Side-chain replacements in a nanobody modelled against an ester cyclase

The target was an ester cyclase from a Chloroflexota bacterium: MPRMTLMTLERNRTSILRFFRDVIGAGNLDLLDEIAVEDYEDHVALSGQGRGREGLKLRVAKIRAAFQPRHELHDVIVDADRVAVHWTLSGVHSAEFLGLTPTRKRVEFDGVDIYTMRDGRMAAHWNVVDMWAFYRQVGGPIHK

The starting nanobody, numbered sequentially like the target, was: EVQLVESGGGLVQAGGSLRLSCVASGITISNDNMAWYRQPPGNERDWVATIFSKIAVYADSVKGRFTVSRDNAKNTLYLQMNSLEPEDTATYYCWDANDDIWGQGTLVTVSS

Backbone model:
């Protein structure tokens, strides 16, 4: 594998690891100015998220308020122009998320994020999340 | 030993403002998800807002009127309530999501 290709893969991996550890985990939203492009495209944007990198900052803030999340990363699959991450999120459902009023229950659910990378920076995002696991944990027995 | 104590409730006319305080002792709340809930007379507790660090998320019914903040040096959570309506009448509680601890509540009555 050429040295330039190895450096590209390592830059992509590093940016995504910093996103999960320092941005989502520690709340350092300003780091997104280094690791995400201004015209960032979110194919699974939250309601009211807004456009671009500023929208991504709001998305992260909403996720942190909703769960105070801790991500365990299982797989980080890196290519020259994409990174896929399989993770487990754990936290407490403590703010409105996806239309659900907070239940104060502990939650743990898996997901896969796929990022398009441009010059070592996050450029676009798509994901699949185990919503059934989330709903079962917060929806539990119906309370009336 | 560990407790949250709300204060600042009272009687206020519609359109008025109040600021509630929630002082934590026995725990440090600076890195916790903290929330405000309210319980209208004869009803269940309703979520009002949650704050983590400097970022807050609000229930639709209070957006634009209520602001949550915290002062880490005083280990205190605040709820600034503006443009109060009779429907805001409730006992207001603070909650620490990390430790699952509630305060005793402070009563807010909004008269027309």
């Amino acid at each position: 594998m050429p040295r330039m290709t190895l450096m590209t893969l390592e830059r992509n991996r590093t940016s995504i690891l910093r996103f999960f550890r320092d941005v989502i985990g520690a709340g350092n939203l300003d780091l997104l100015d280094e690791i995400a492009v201004e015209d960032y495209e979110d194919h699974v944007a939250l309601s009211g998220q807004g456009r671009g990198r500023e929208g991504l900052k709001l998305r992260v803030a909403k996720i942190r308020a909703a769960f105070q999340p801790r991500h365990e990363l299982h797989d980080v699959i890196v290519d020259a122009d994409r990174v896929a991450v399989h993770w487990t999120l754990s936290g407490v459902h403590s703010a409105e998320f996806l239309g659900l009023t907070p239940t104060r229950k502990r939650v743990e659910f898996d997901g896969v994020d796929i990022y398009t990378m441009r010059d070592g920076r996050m450029a676009a995002h798509w994901n699949v999340v185990d919503m059934w696991a989330f709903y079962r944990q917060v929806g539990g027995p119906i309370h009336k | 030993e560990v407790q949250l104590v709300e204060s600042g409730g009272g009687l206020v006319q519609a359109g008025g403002s109040l600021r509630l305080s929630c002082v934590a002792s026995g725990i440090t709340i600076s890195n916790d998800n903290m929330a405000w809930y309210r319980q209208p007379p004869g009803n269940e507790r309703d979520w009002v807002a949650t704050i983590f660090s400097k970022i807050a998320v609000y229930a639709d019914s209070v957006k634009g009127r209520f602001t949550v903040s915290r002062d880490n040096a005083k280990n205190t959570l605040y709820l600034q309530m503006n443009s109060l309506e009779p429907e805001d009448t409730a006992t207001y509680y603070c909650w620490d999501a990390n430790d699952d601890i509630w305060g005793q509540g402070t009563l807010v009555t909004v008269s027309s």

All structures and effects described here were computed, and none was confirmed by experiment.

Once F52L/I55F was introduced into CDR2 of the starting design, the nanobody became a much tighter predicted binder. L52 kept the phenylalanine's contacts with target R64 and A65. Whereas I55 had reached only A61, F55 lay against L58, A61, K62 and A65, suggesting that a broad ring suited the nonpolar parts of this helix. Binder N33 lost its hydrogen bond to target S94, but the pair was carried forward as the reference.

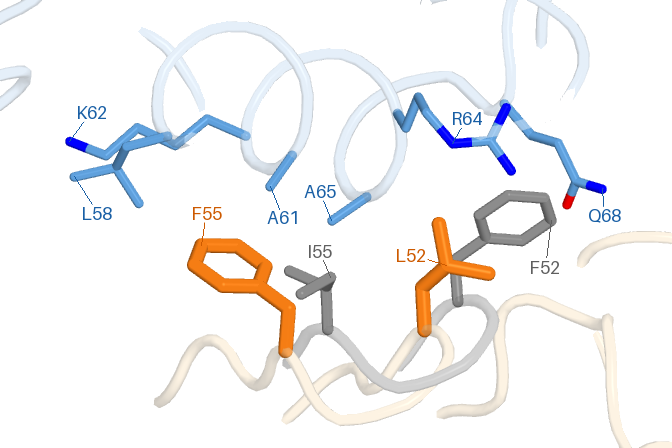
F52L/I55F beside target L58, A61, K62, R64, A65 and Q68, with old side chains gray, new ones orange and target residues blue. Here and below, any dashes link polar atoms that lie close in one sampled model; the text counts only contacts that most of the models share.

With N33R/L52F/F55V/A97F, predicted binding went down sharply, and no reliable complex emerged. The replacements removed the F55 ring and the CDR1 asparagine that bonded to the backbone of target R64 and A65, while adding bulk near target S94. Their separate effects could not be distinguished.

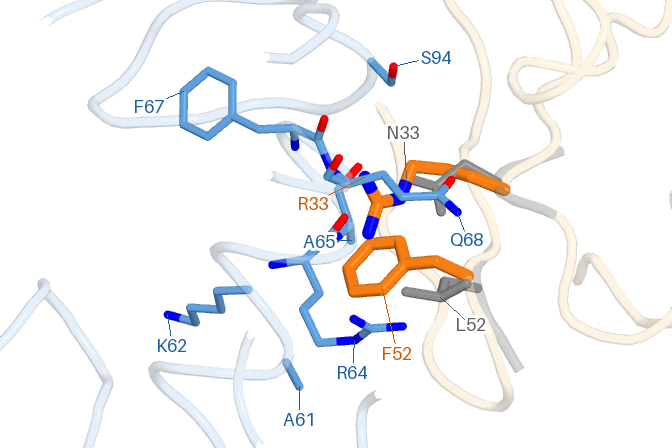
N33R and L52F laid onto the reference pose, near target R64, A65, Q68 and S94.

In the presence of D32N/L52F/F55M/N98L, predicted binding appeared greatly diminished. F52 added a contact with target A61, but M55 touched only that alanine, a plausible cost of exchanging the ring for a flexible chain. L98 could not retain the hydrogen bond to target Q68. Elsewhere, binder V57 left target A95, and binder D60 approached the similarly charged target E96.

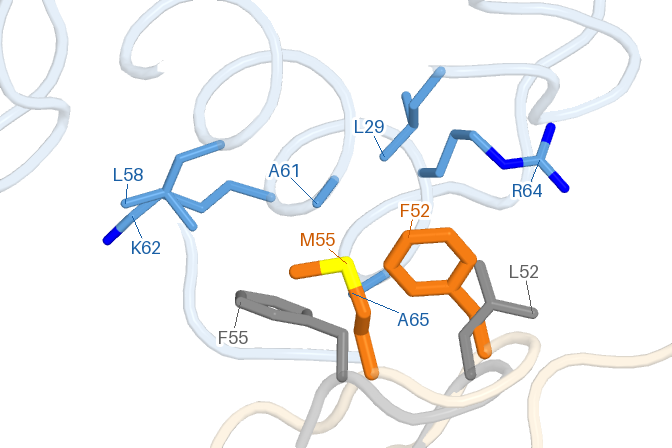
F55M and L52F beside target L58, A61, K62, R64 and A65.

Once F55D/W95Q was introduced, the nanobody became a far weaker predicted binder and could not be placed with confidence. Both replacements exchanged aromatic surface for smaller polar groups, probably leaving the target helix poorly covered, along with target S94 and R104, on which W95 of CDR3 had rested.

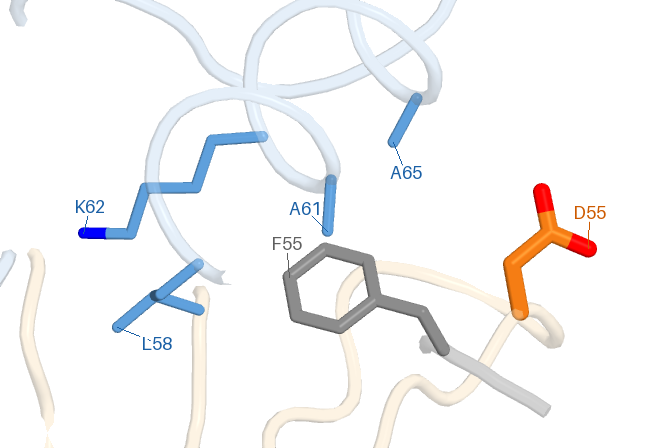
F55D beside target L58, A61, K62 and A65.

For N98Y in CDR3, predicted binding went up. The asparagine's hydrogen bond to target Q68 disappeared and the tyrosine found no consistent partner, so its own contacts did not explain the gain. The effect may have been indirect, since binder N33 now lay against target A65 and S94, and binder W95 reached V92. This variant became the reference.

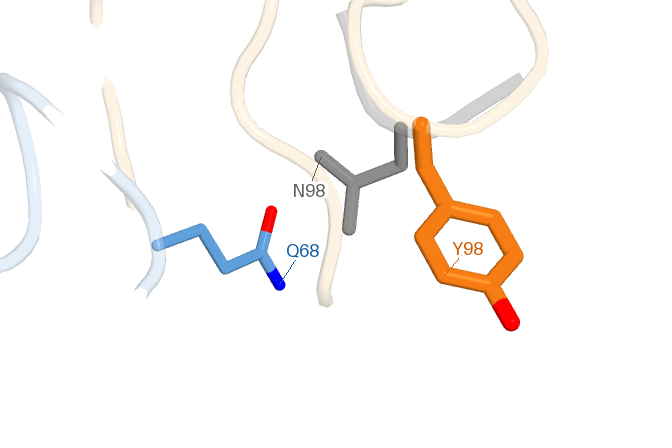
N98Y beside target Q68.

In the presence of N33R alone, modelled binding appeared severely diminished, with no dependable pose. N33 had fitted against target A65 and S94, hydrogen bonding to the A65 backbone and, through its own backbone, to Q68. Arginine was probably too long for a site that accommodated a short amide.

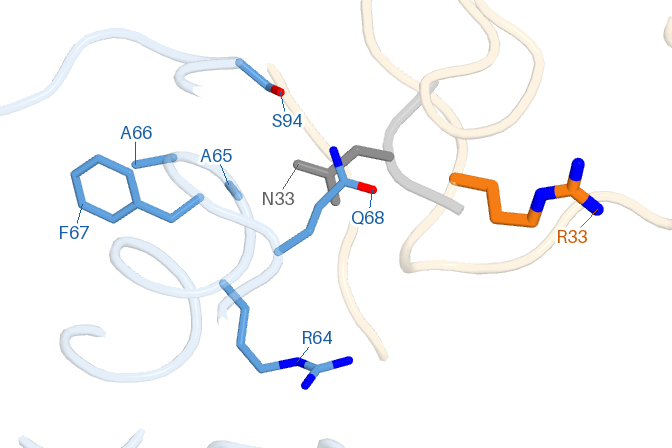
N33R beside target R64, A65, A66, F67, Q68 and S94.

Once T50H was introduced into CDR2, the nanobody was predicted to bind much more weakly, and its placement became uncertain. T50 had sat against target S94 and A95 and formed a hydrogen bond to the S94 backbone. Histidine can also hydrogen bond, but its larger ring presumably could not do so at such close quarters.

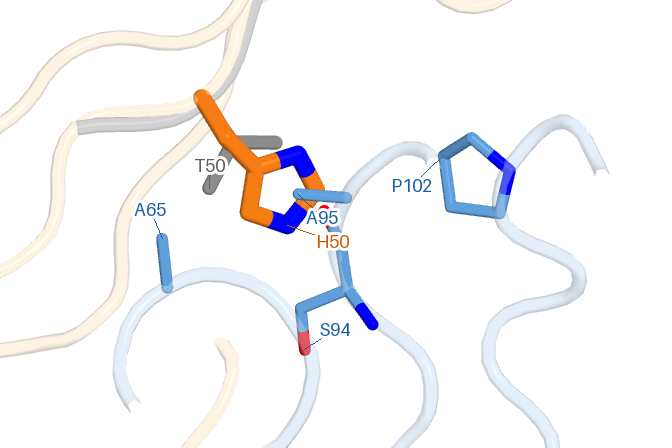
T50H laid onto the reference pose, near target A65, S94, A95 and P102.

With the reversion F55I, expected binding fell steeply and no convincing complex remained. This step isolated position 55, where phenylalanine had spanned target L58, A61, K62 and A65. Because isoleucine is also hydrophobic, the reach and flat shape of the ring seemed to matter, and probably contributed to the gain in the first step.

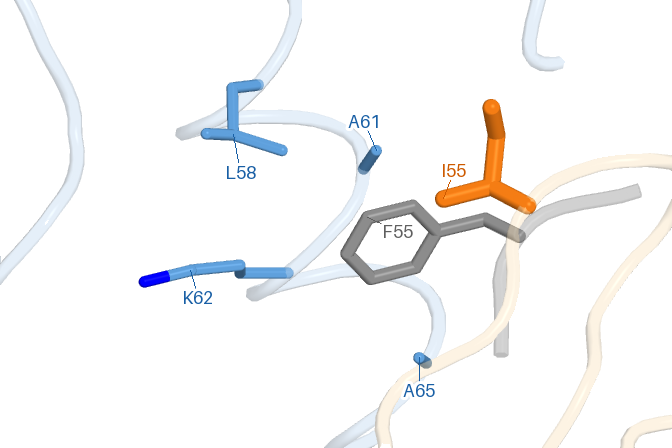
F55I beside target L58, A61, K62 and A65.

In the presence of L52R, predicted binding appeared much diminished, without a trustworthy pose. In the reference, L52 rested on target R64 and Q68. The replacement put a long, positively charged side chain where it would have faced another arginine, so both repulsion and crowding were plausible causes.

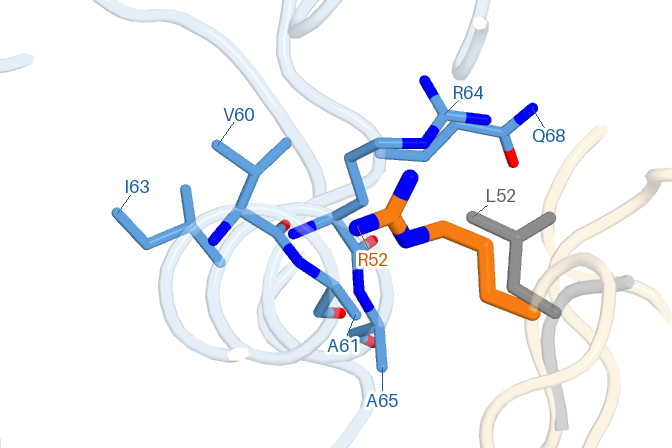
L52R laid onto the reference pose, near target A61, R64, A65 and Q68.

Once T50Y/F55D/V57Q/Y58K was introduced, the nanobody became a far weaker predicted binder with no settled orientation. These CDR2 replacements removed the threonine that bonded to target S94, the ring on the helix and the valine against target A95; binder Y58 had only grazed E96. Earlier results made positions 50 and 55 likely contributors, although neither was isolated here.

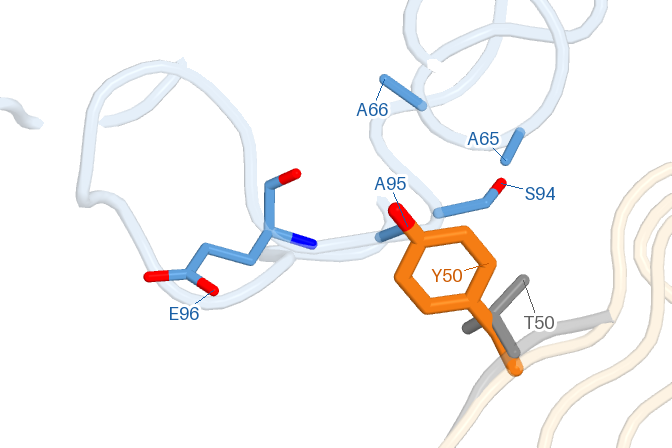
T50Y laid onto the reference pose, near target A65, A66, S94, A95 and E96.

For D32Y/L52F/F55I/D99N, computed binding went down markedly. Positions 32 and 99 contributed little contact before or after. With the original CDR2 residues restored, F52 touched only target R64 and I55 only A61, while binder V57 lost A95. Binder N33 traded packing against target S94 for a hydrogen bond, which apparently did not compensate for the reduced coverage of the helix.

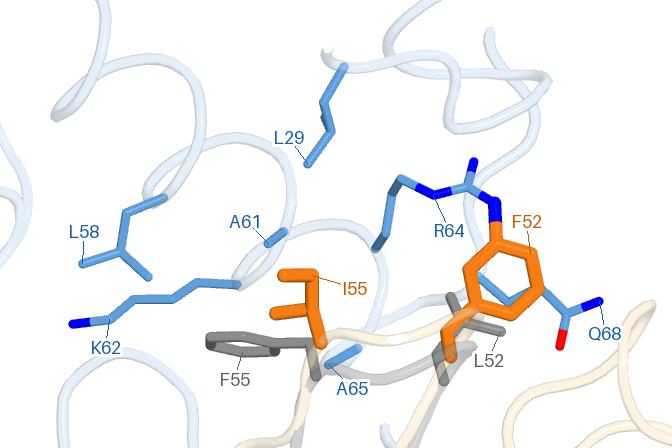
F55I and L52F beside target L58, A61, K62, R64, A65 and Q68.

In the presence of F55W/V57S, predicted binding appeared strongly diminished. Despite its size, W55 retained only target L58 and A61, losing K62 and A65, so a larger ring did not ensure a better fit. S57 merely brushed target A95 and E96, whereas valine had packed against A95, and binder W95 lost target V92. Either replacement could have been responsible.

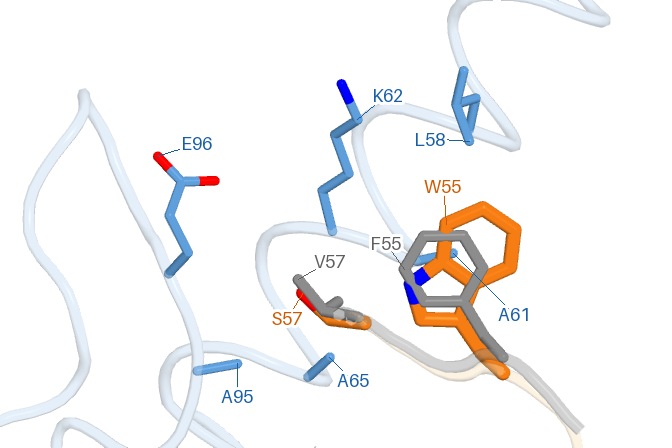
F55W/V57S beside target L58, A61, K62, A65, A95 and E96.

Once N33D/L52D/F55Y/W95S was introduced, the nanobody became a much weaker predicted binder, and no credible complex was obtained. Aspartate lacked both the hydrogen-bond donor of N33 and the nonpolar surface of L52, and serine could hardly cover target V92, S94 and R104 as W95 had. The tyrosine at 55 could not be judged amid these changes.

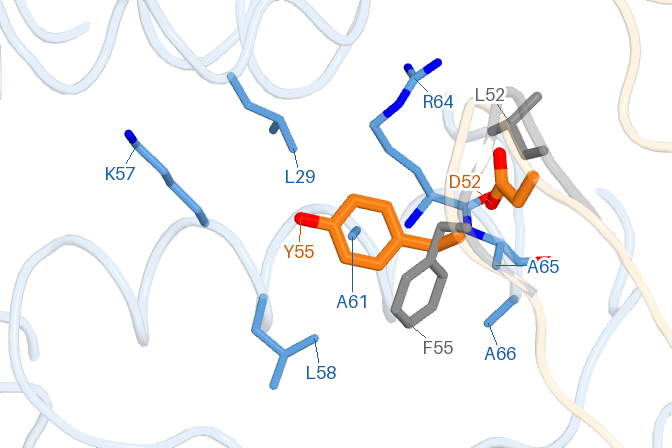
F55Y and L52D laid onto the reference pose, near target L58, A61, R64 and A65.

With N31P in CDR1, predicted binding dropped greatly and the pose became unreliable. N31 had hydrogen bonded to target Q68 through its backbone. Proline has no backbone NH and restricts loop geometry, either of which might have disrupted that interaction.

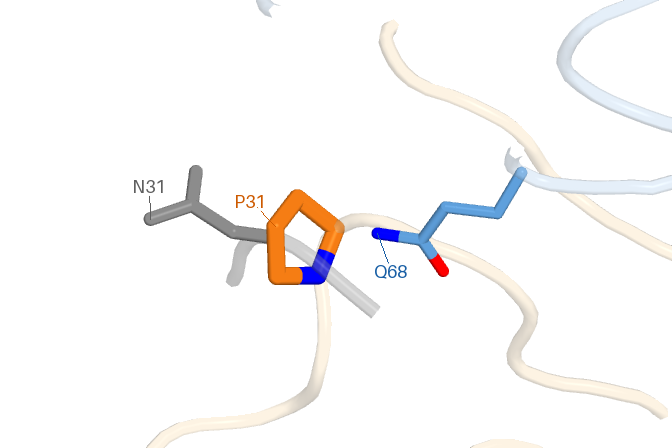
N31P laid onto the reference pose, near target Q68.

In the presence of I29F/S30G/D32N/S53D, predicted binding appeared enhanced. Binder positions 29 and 30 had no lasting target contact before or after, and position 32 still only skimmed Q68. In CDR2, however, D53 formed a salt bridge with target R64, where serine had lacked a partner. This charge pairing was the likeliest explanation, although it was not tested alone, and the whole set was retained.

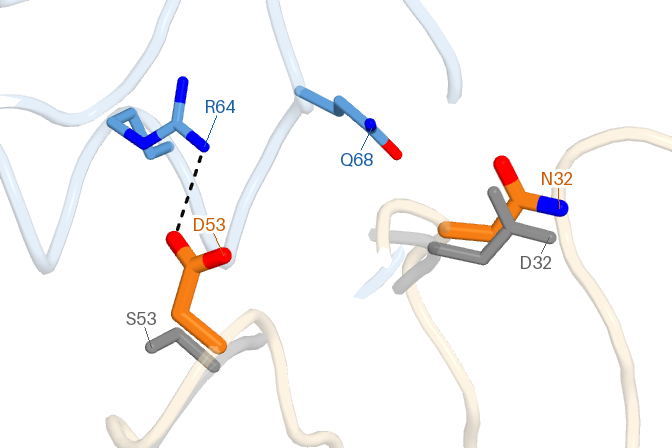
D32N and S53D beside target R64 and Q68.

The best design therefore carried I29F/S30G/D32N/F52L/S53D/I55F/N98Y, had a confidently modelled interface and was predicted to bind far better than the starting nanobody.

Its sequence was: EVQLVESGGGLVQAGGSLRLSCVASGITFGNNNMAWYRQPPGNERDWVATILDKFAVYADSVKGRFTVSRDNAKNTLYLQMNSLEPEDTATYYCWDAYDDIWGQGTLVTVSS

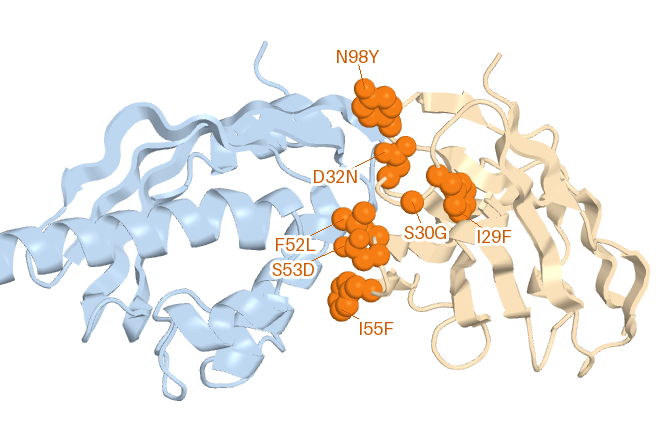
The final complex, with the target pale blue, the binder pale orange and side chains differing from the start as orange spheres.

Overall, the predictions favored phenylalanine at binder position 55, spread across the target helix from L58 to A65. They favored leucine at 52 against target R64 and, more tentatively, aspartate at 53 to pair with its charge. Short polar residues, N33 and T50, suited the target backbone at A65 and S94, while the CDR1 backbone engaged Q68. Tyrosine was preferred to asparagine at 98, for unclear reasons.

The remaining interface came from residues never varied alone: binder V57 against target A95, W95 against V92, S94 and R104, framework Y37 and W102 against R104, and framework W47 against A95, E96, T101 and P102. The predictions argued against bulky residues at 33 or 50, arginine at 52, proline at 31 and giving up phenylalanine at 55, since every variant that replaced it fared much worse.